# Substitutions in a minibinder against a Mycoplasma Sua5 family protein

The starting design is a 91-residue minibinder that lays two helices against a Sua5/YciO/YrdC/YwlC family protein from an unclassified Mycoplasma. All structures and outcomes here come from computational predictions, not measurements.

Target sequence: MNNDKYKDIIICSTDTVCGIGGPVNNETLELLYELKHRPKNKKIMILVGSLEQAQSFPQWNQKATDLAKEKWPGGVSVVINNQGFRMPNCPLLQAYLIANGPIYMSSANISGEAVLTLQEVSNVFPQVTNIYDFCTPSGKPSDIYNLDTGEVIIRNK

Starting binder: MTSSQRFLQSYKGVMAMAIKKVKKGKWSEEQMEKLVDWPDVLEAELKKTGDPELVKREKKEAEEVLNFLEKLFEKVKKKLEKLGIKPGENN

This is the structural model for those sequences.
Amino acid sequence: MNNDKYKDIIICSTDTVCGIGGPVNNETLELLYELKHRPKNKKIMILVGSLEQAQSFPQWNQKATDLAKEKWPGGVSVVINNQGFRMPNCPLLQAYLIANGPIYMSSANISGEAVLTLQEVSNVFPQVTNIYDFCTPSGKPSDIYNLDTGEVIIRNK
Amino acid sequence: MTSSQRFLQSYKGVMAMAIKKVKKGKWSEEQMEKLVDWPDVLEAELKKTGDPELVKREKKEAEEVLNFLEKLFEKVKKKLEKLGIKPGENN
Repeated sequence: MNNDKYKDIIICSTDTVCGIGGPVNNETLELLYELKHRPKNKKIMILVGSLEQAQSFPQWNQKATDLAKEKWPGGVSVVINNQGFRMPNCPLLQAYLIANGPIYMSSANISGEAVLTLQEVSNVFPQVTNIYDFCTPSGKPSDIYNLDTGEVIIRNK
Repeated sequence: MTSSQRFLQSYKGVMAMAIKKVKKGKWSEEQMEKLVDWPDVLEAELKKTGDPELVKREKKEAEEVLNFLEKLFEKVKKKLEKLGIKPGENN
């Protein structure tokens, strides 16, 4: 029984952690902030399946392209003009993104809580029925290269 | 649904999406190259089931789907080249 409100929201495994996301539009953002109880001042990353998809965004520039050619695909998020982007090292998720377009993606958890596994997500996000298993997560969030500030945040463990 | 059943369902869903995009000329050569290893990726995941006949059957089917998709891509590419268009150009 689909709730039409959440029909375009997905949950999936990624190369880093399981995520919850959907198409790049304002409706998806509002639903993700609601589902996660996420402060609206925290931006949500955009996943892309190719460099061309990232280059289609107005925030994107040549500095971001140069860094992405060095670091992508993988566990590195590029922040440019106050928007994060990442090309996951997960071939099936890349194919999904190529077929459906880029998506907003945030970790699959209520804000401030531990990231869930795919087996746990239905208990916390029963509203979301589109659940995909694309690859095995490493369990570590991506590193962040913020090209606006020059900051690099390494989050390996 | 088991983790392996969900993975297989996800794989088949994405392949169906890819076939539709290739038919429309919206799949690029670079994007086709990303699919080449998929029968081996599927095999590795399905081996977790401990069901060697399932693994053998699904790997063979994935190889057949990939071969079909490659042939379809080349057919569409040739048609688009006659019109001066590269596959995937508008996506």

On the binder's first helix, Ser3, Arg6, Phe7 and Ser10 meet a target loop running from Ile131 to Phe134. Further along, Val14, Met17 and Lys21 lie against a target helix bearing Leu92, Ala95, Tyr96 and Ala99. The binder's Trp27, in the connecting loop, and Gln31, Lys34 and Trp38, on its second helix, extend the coverage to the target's Pro91, Gln94 and Ile98.

Each variant is built on and compared with the reference, the best design up to that point.

## Valine 14 to methionine

Against the reference, valine 14 to methionine likely loses heavily on binding. Val14 nestles among the target's Leu92, Ala95 and Tyr96, whereas the variant cannot be placed reliably. This central spot probably suits a compact side chain and lacks room for a longer one.

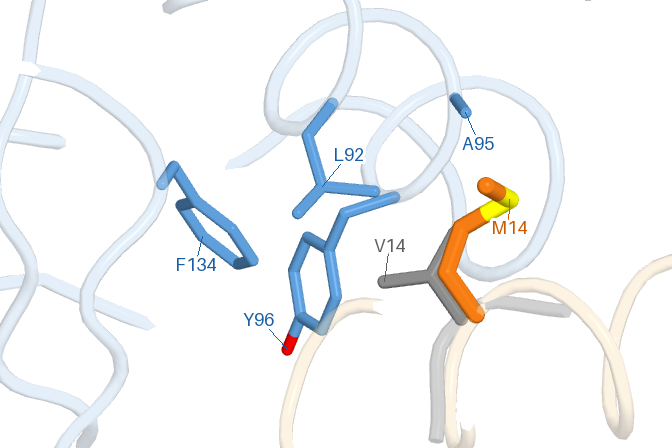
Valine 14 to methionine, overlaid on the reference pose, with the old side chain gray, the new one orange and target Leu92, Ala95, Tyr96 and Phe134 blue. Here and below, any dashes link polar atoms that lie close in one sampled model; some don't hold up in repeat predictions, and the text doesn't count them.

## Phenylalanine 7 to leucine, tyrosine 11 to tryptophan

Changing phenylalanine 7 to leucine and tyrosine 11 to tryptophan leaves the predicted hold much looser. Phe7 rests on the target's Asp133 and Phe134, and Tyr11 grazes its Leu92. The variant has no dependable binding position, and either the lost ring or the added bulk could be responsible.

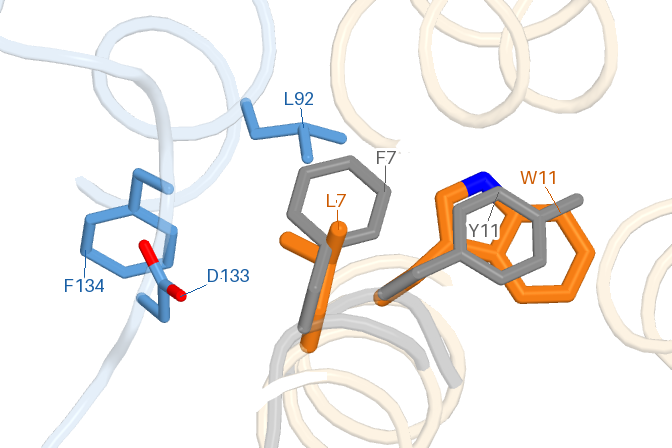
Phenylalanine 7 to leucine and tyrosine 11 to tryptophan, with target Leu92, Asp133 and Phe134.

## Arginine 6 to leucine

The arginine 6 to leucine variant shows poorer predicted binding. Arg6 lies along the target's Ile131 and Asp133, and with leucine the placement becomes uncertain. Losing a positive charge beside the acidic Asp133 is a plausible cause.

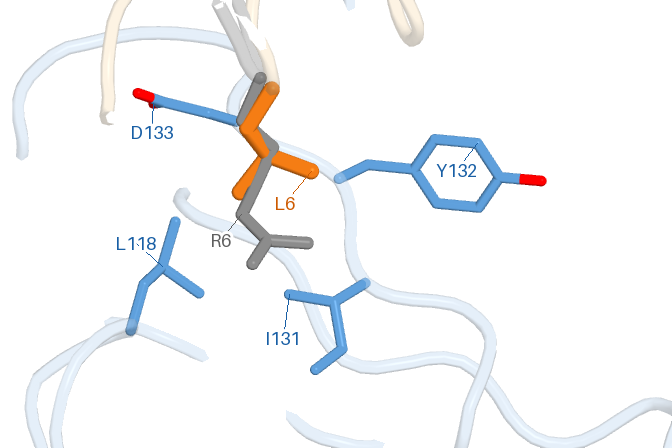
Arginine 6 to leucine, with target Leu118, Ile131, Tyr132 and Asp133.

## Arginine 6 to tyrosine

If the binder changes arginine 6 to tyrosine, its engagement will likely be severely impaired. Again, no trustworthy complex emerges. A rigid, neutral ring seems a poor replacement for a flexible, positive side chain next to the target's Asp133.

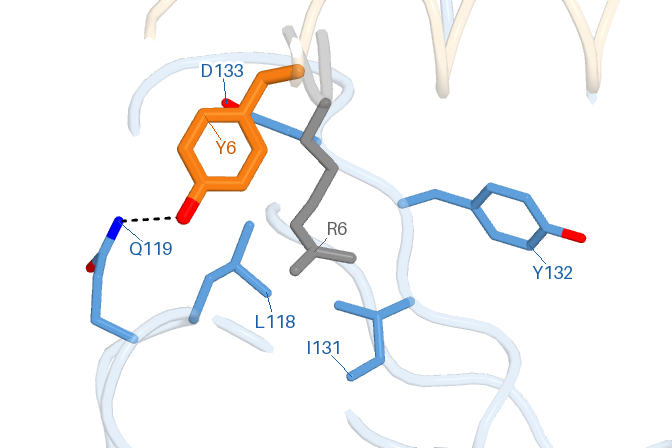
Arginine 6 to tyrosine, with target Leu118, Gln119, Ile131, Tyr132 and Asp133.

## Serine 10 to valine

Compared with the reference, the serine 10 to valine variant ranks far lower for predicted binding. Ser10 fits against the target's Tyr132 and Phe134 and hydrogen bonds to the backbone of Asp133. Valine adds bulk and has no hydroxyl, which may explain why the variant finds no convincing position.

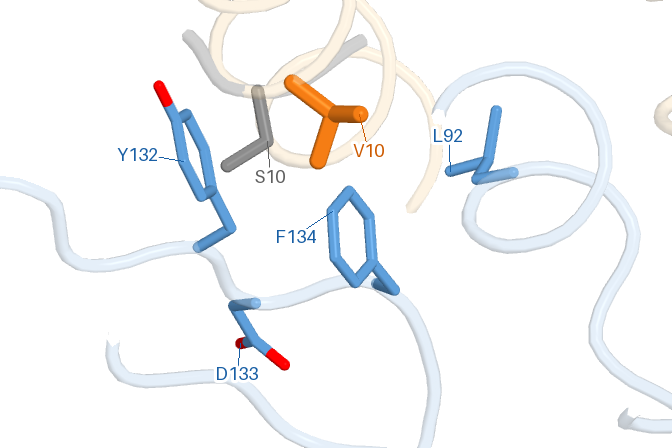
Serine 10 to valine, with target Leu92, Tyr132, Asp133 and Phe134.

## Glycine 13 to lysine, leucine 35 to phenylalanine

After changing glycine 13 to lysine and leucine 35 to phenylalanine, the predicted affinity is much higher. Gly13 has no consistent partner, while Lys13 reaches the target's Tyr132 and hydrogen bonds to the backbone of Ile131. Leu35 only brushes the target's Ala95, while Phe35 covers Ala95 and Ile98.

Elsewhere, the binder's Arg6 gains a salt bridge to target Asp133, as its Ser3 and Phe7 lose contacts there. Both substitutions plausibly fill unused space, but their contributions cannot be separated. The pair is carried forward as the new reference.

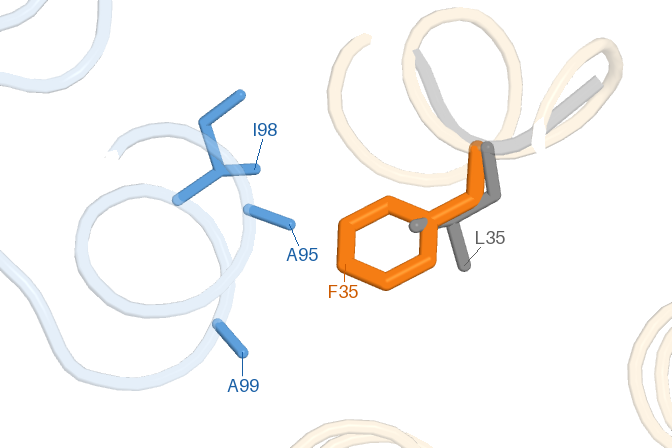
Leucine 35 to phenylalanine, with the old binder overlaid on the new pose beside target Ala95, Ile98 and Ala99.

## Valine 41 to alanine

Valine 41 to alanine likely loses to the reference on binding. On the second helix, Ala41 actually sits more firmly against the target's Pro91 than valine does, so local contacts do not explain the result. Farther away, the binder loses the Arg6 salt bridge and the Lys13 hydrogen bond.

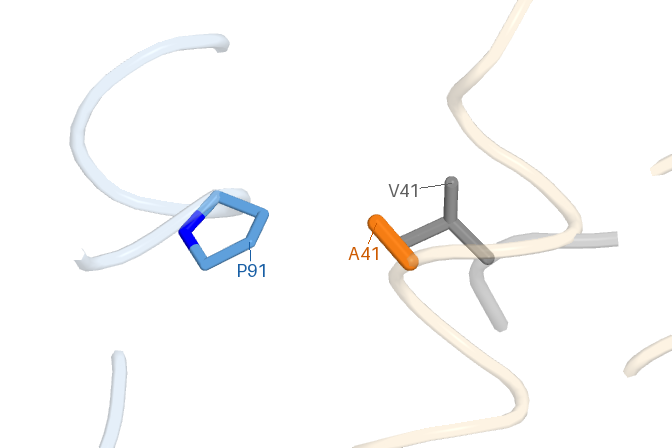
Valine 41 to alanine, with target Pro91.

## Tryptophan 27 to tyrosine, glutamine 31 to lysine

Changing tryptophan 27 to tyrosine and glutamine 31 to lysine leaves the modelled grip far weaker. Tyr27 keeps tryptophan's contact with target Ala99 and adds Ile98. Lys31 still touches Ile98 but lacks glutamine's hydrogen bond to its backbone. The binder's Met17 also leaves target Ala99 and Asn100, and the Arg6 salt bridge disappears. Neither substitution can be blamed alone.

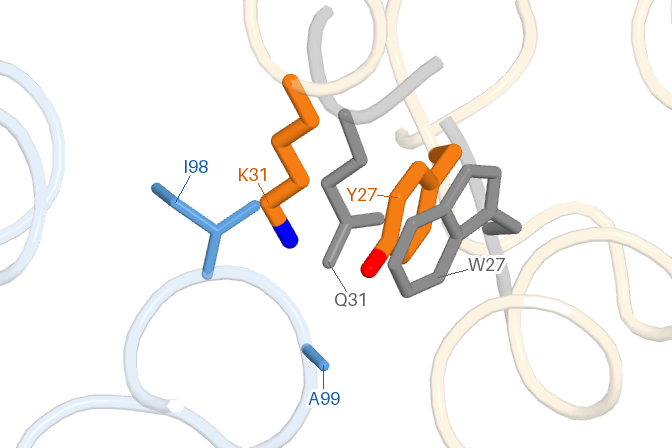
Tryptophan 27 to tyrosine and glutamine 31 to lysine, with target Ile98 and Ala99.

## Serine 10 to leucine

The serine 10 to leucine variant shows much poorer computed binding, and its position on the target is unresolved. Like valine, leucine is larger than serine and its side chain cannot hydrogen bond to the target's Asp133 backbone. This site appears to need something small and polar.

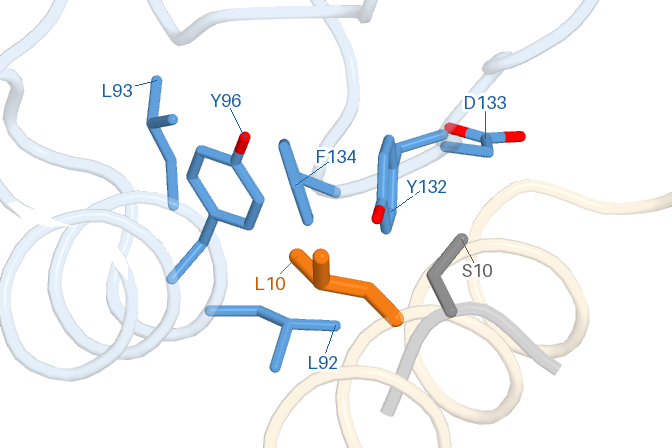
Serine 10 to leucine, overlaid on the reference pose, with target Leu92, Leu93, Tyr96 and Tyr132 through Phe134.

## Glutamate 30 to threonine, glutamine 31 to glycine

If the binder changes glutamate 30 to threonine and glutamine 31 to glycine, its engagement will likely be about the same. Position 30 has no stable contact either way, and Gly31 gives up the hydrogen bond and most of the packing with target Ile98.

The binder's Ser3 and Lys34 gain hydrogen bonds to target Asp133 and Gln94, respectively, perhaps offsetting this and the loss of the Arg6 salt bridge and Lys13 hydrogen bond. The reference stays.

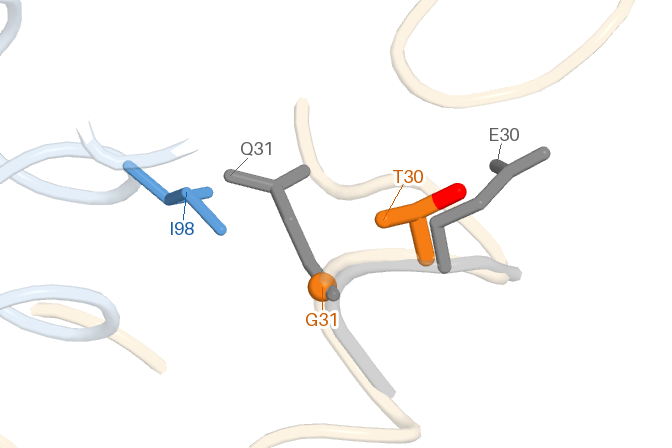
Glutamine 31 to glycine and glutamate 30 to threonine, with the old binder overlaid on the new pose beside target Ile98.

## Tryptophan 27 to methionine

Set against the reference, the tryptophan 27 to methionine variant ranks far higher for predicted binding. Trp27 leans on the target's Ala99, while Met27 only skims Ile98, so its own contact hardly explains the gain.

A slimmer, flexible loop residue may let its neighbours settle. The binder's Lys21 moves its hydrogen bond from the backbone of target Ala99 to that of Ile98, and Lys34 gains one to target Gln94, although Lys13 loses its own. Met27 is carried forward.

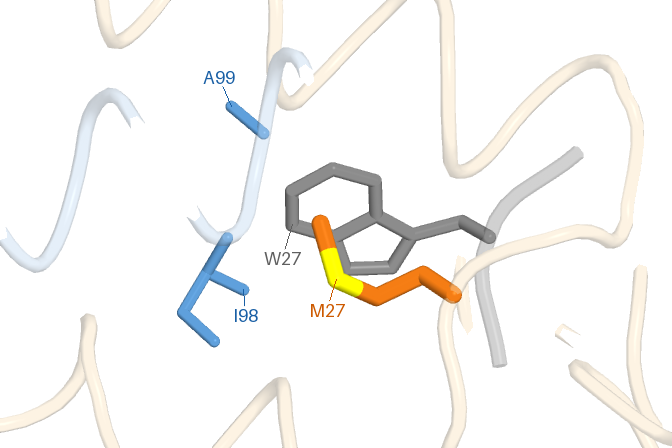
Tryptophan 27 to methionine, with target Ile98 and Ala99.

## Lysine 21 to isoleucine

After changing lysine 21 to isoleucine, the expected affinity is much lower. Both residues touch the target's Ala99, but only lysine hydrogen bonds to the backbone of Ile98. With other contacts unchanged, the missing amino group is the likely cause.

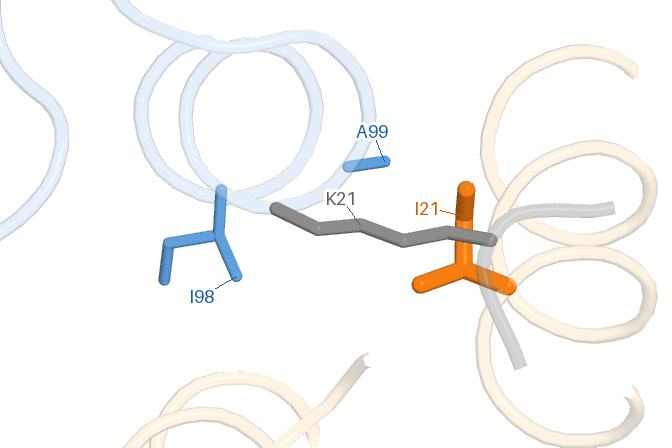
Lysine 21 to isoleucine, with target Ile98 and Ala99.

## Methionine 27 to tyrosine, phenylalanine 35 to arginine

Together, methionine 27 to tyrosine and phenylalanine 35 to arginine likely lose on binding by a wide margin. Tyr27 presses against target Ile98, but Arg35 gives up that residue and keeps only Ala95. The binder's Lys34 also loses its bond to target Gln94. A charge on this nonpolar patch, a ring back at position 27, or both could be at fault.

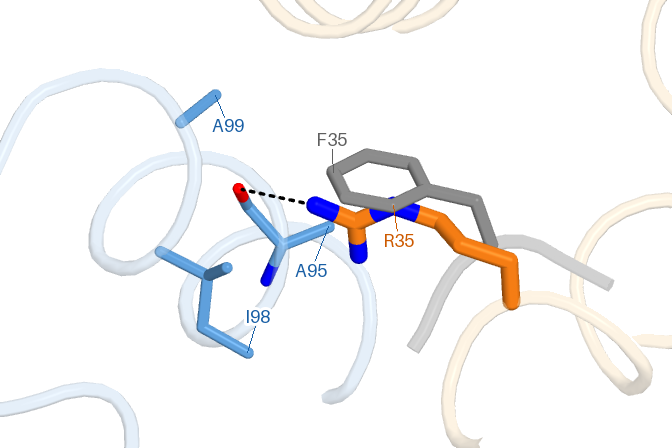
Phenylalanine 35 to arginine, with target Ala95, Ile98 and Ala99.

## Arginine 6 to tyrosine on the current reference

Here, arginine 6 to tyrosine leaves the predicted hold far looser. Arg6 lies against target Asp133, whereas Tyr6 finds no lasting partner and the binder sits differently. This suggests that arginine helps set the binder's position.

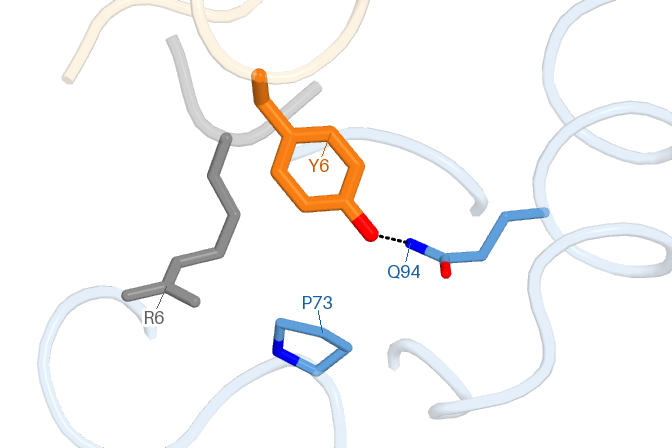
Arginine 6 to tyrosine, with the old binder overlaid on the new pose and target Pro73 and Gln94 drawn.

## Tryptophan 38 to leucine

The tryptophan 38 to leucine variant shows better predicted binding. Leu38 keeps tryptophan's contacts with target Pro91 and Leu92 and adds Ala95. The binder's Met17, Lys34 and Val41 also come to rest on target Ala99, Ser50 and Pro91, respectively, suggesting that the smaller side chain allows a closer fit. Leu38 joins the reference.

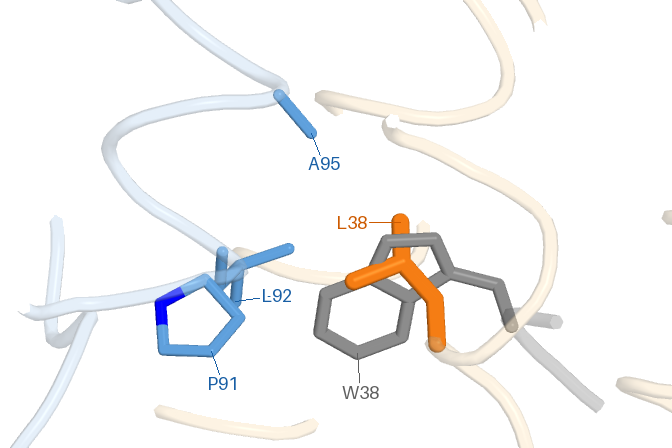
Tryptophan 38 to leucine, with target Pro91, Leu92 and Ala95.

## Glutamate 30 to threonine

If the binder changes only glutamate 30 to threonine, its engagement will likely be preserved. Glu30 sits near the target's similarly charged Glu52, while Thr30 makes no regular contact. Any repulsion seems too weak to matter, and the substitution is not kept.

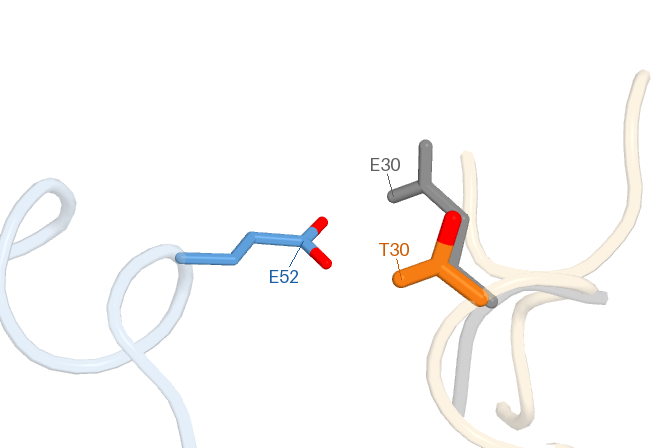
Glutamate 30 to threonine, with target Glu52.

## What this target wants from a binder

The best design overall combines glycine 13 to lysine, tryptophan 27 to methionine, leucine 35 to phenylalanine and tryptophan 38 to leucine. It is predicted to bind far better than the start, with a confidently modelled interface.

Final binder: MTSSQRFLQSYKKVMAMAIKKVKKGKMSEEQMEKFVDLPDVLEAELKKTGDPELVKREKKEAEEVLNFLEKLFEKVKKKLEKLGIKPGENN

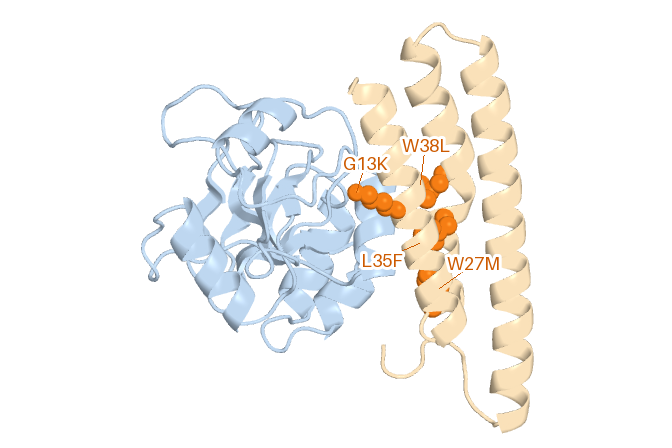
The final complex, with the target pale blue, the binder pale orange and side chains that differ from the start as orange spheres.

Along the target helix from Pro91 to Asn100, the predictions favor hydrophobic binder residues sized to their sites: compact valine at 14, flexible methionine at 27, leucine over tryptophan at 38 and valine over alanine at 41. Phe35 fits here too, though its benefit is seen only together with Lys13. The binder's Lys21 and Lys34 add hydrogen bonds around this patch.

At the target loop from Ile131 to Phe134, they favor a binder with positive Arg6 beside the target's aspartate and small, polar Ser10 against its backbone, with Phe7 and Lys13 packing alongside. Binder positions 30 and 31 tolerate threonine and glycine, respectively.

The predictions argue against extra bulk at binder positions 10 and 14, and against trading Arg6 or Lys21 for hydrophobic side chains. They also disfavor tryptophan at 27 and, less certainly, tyrosine there or a charge at 35.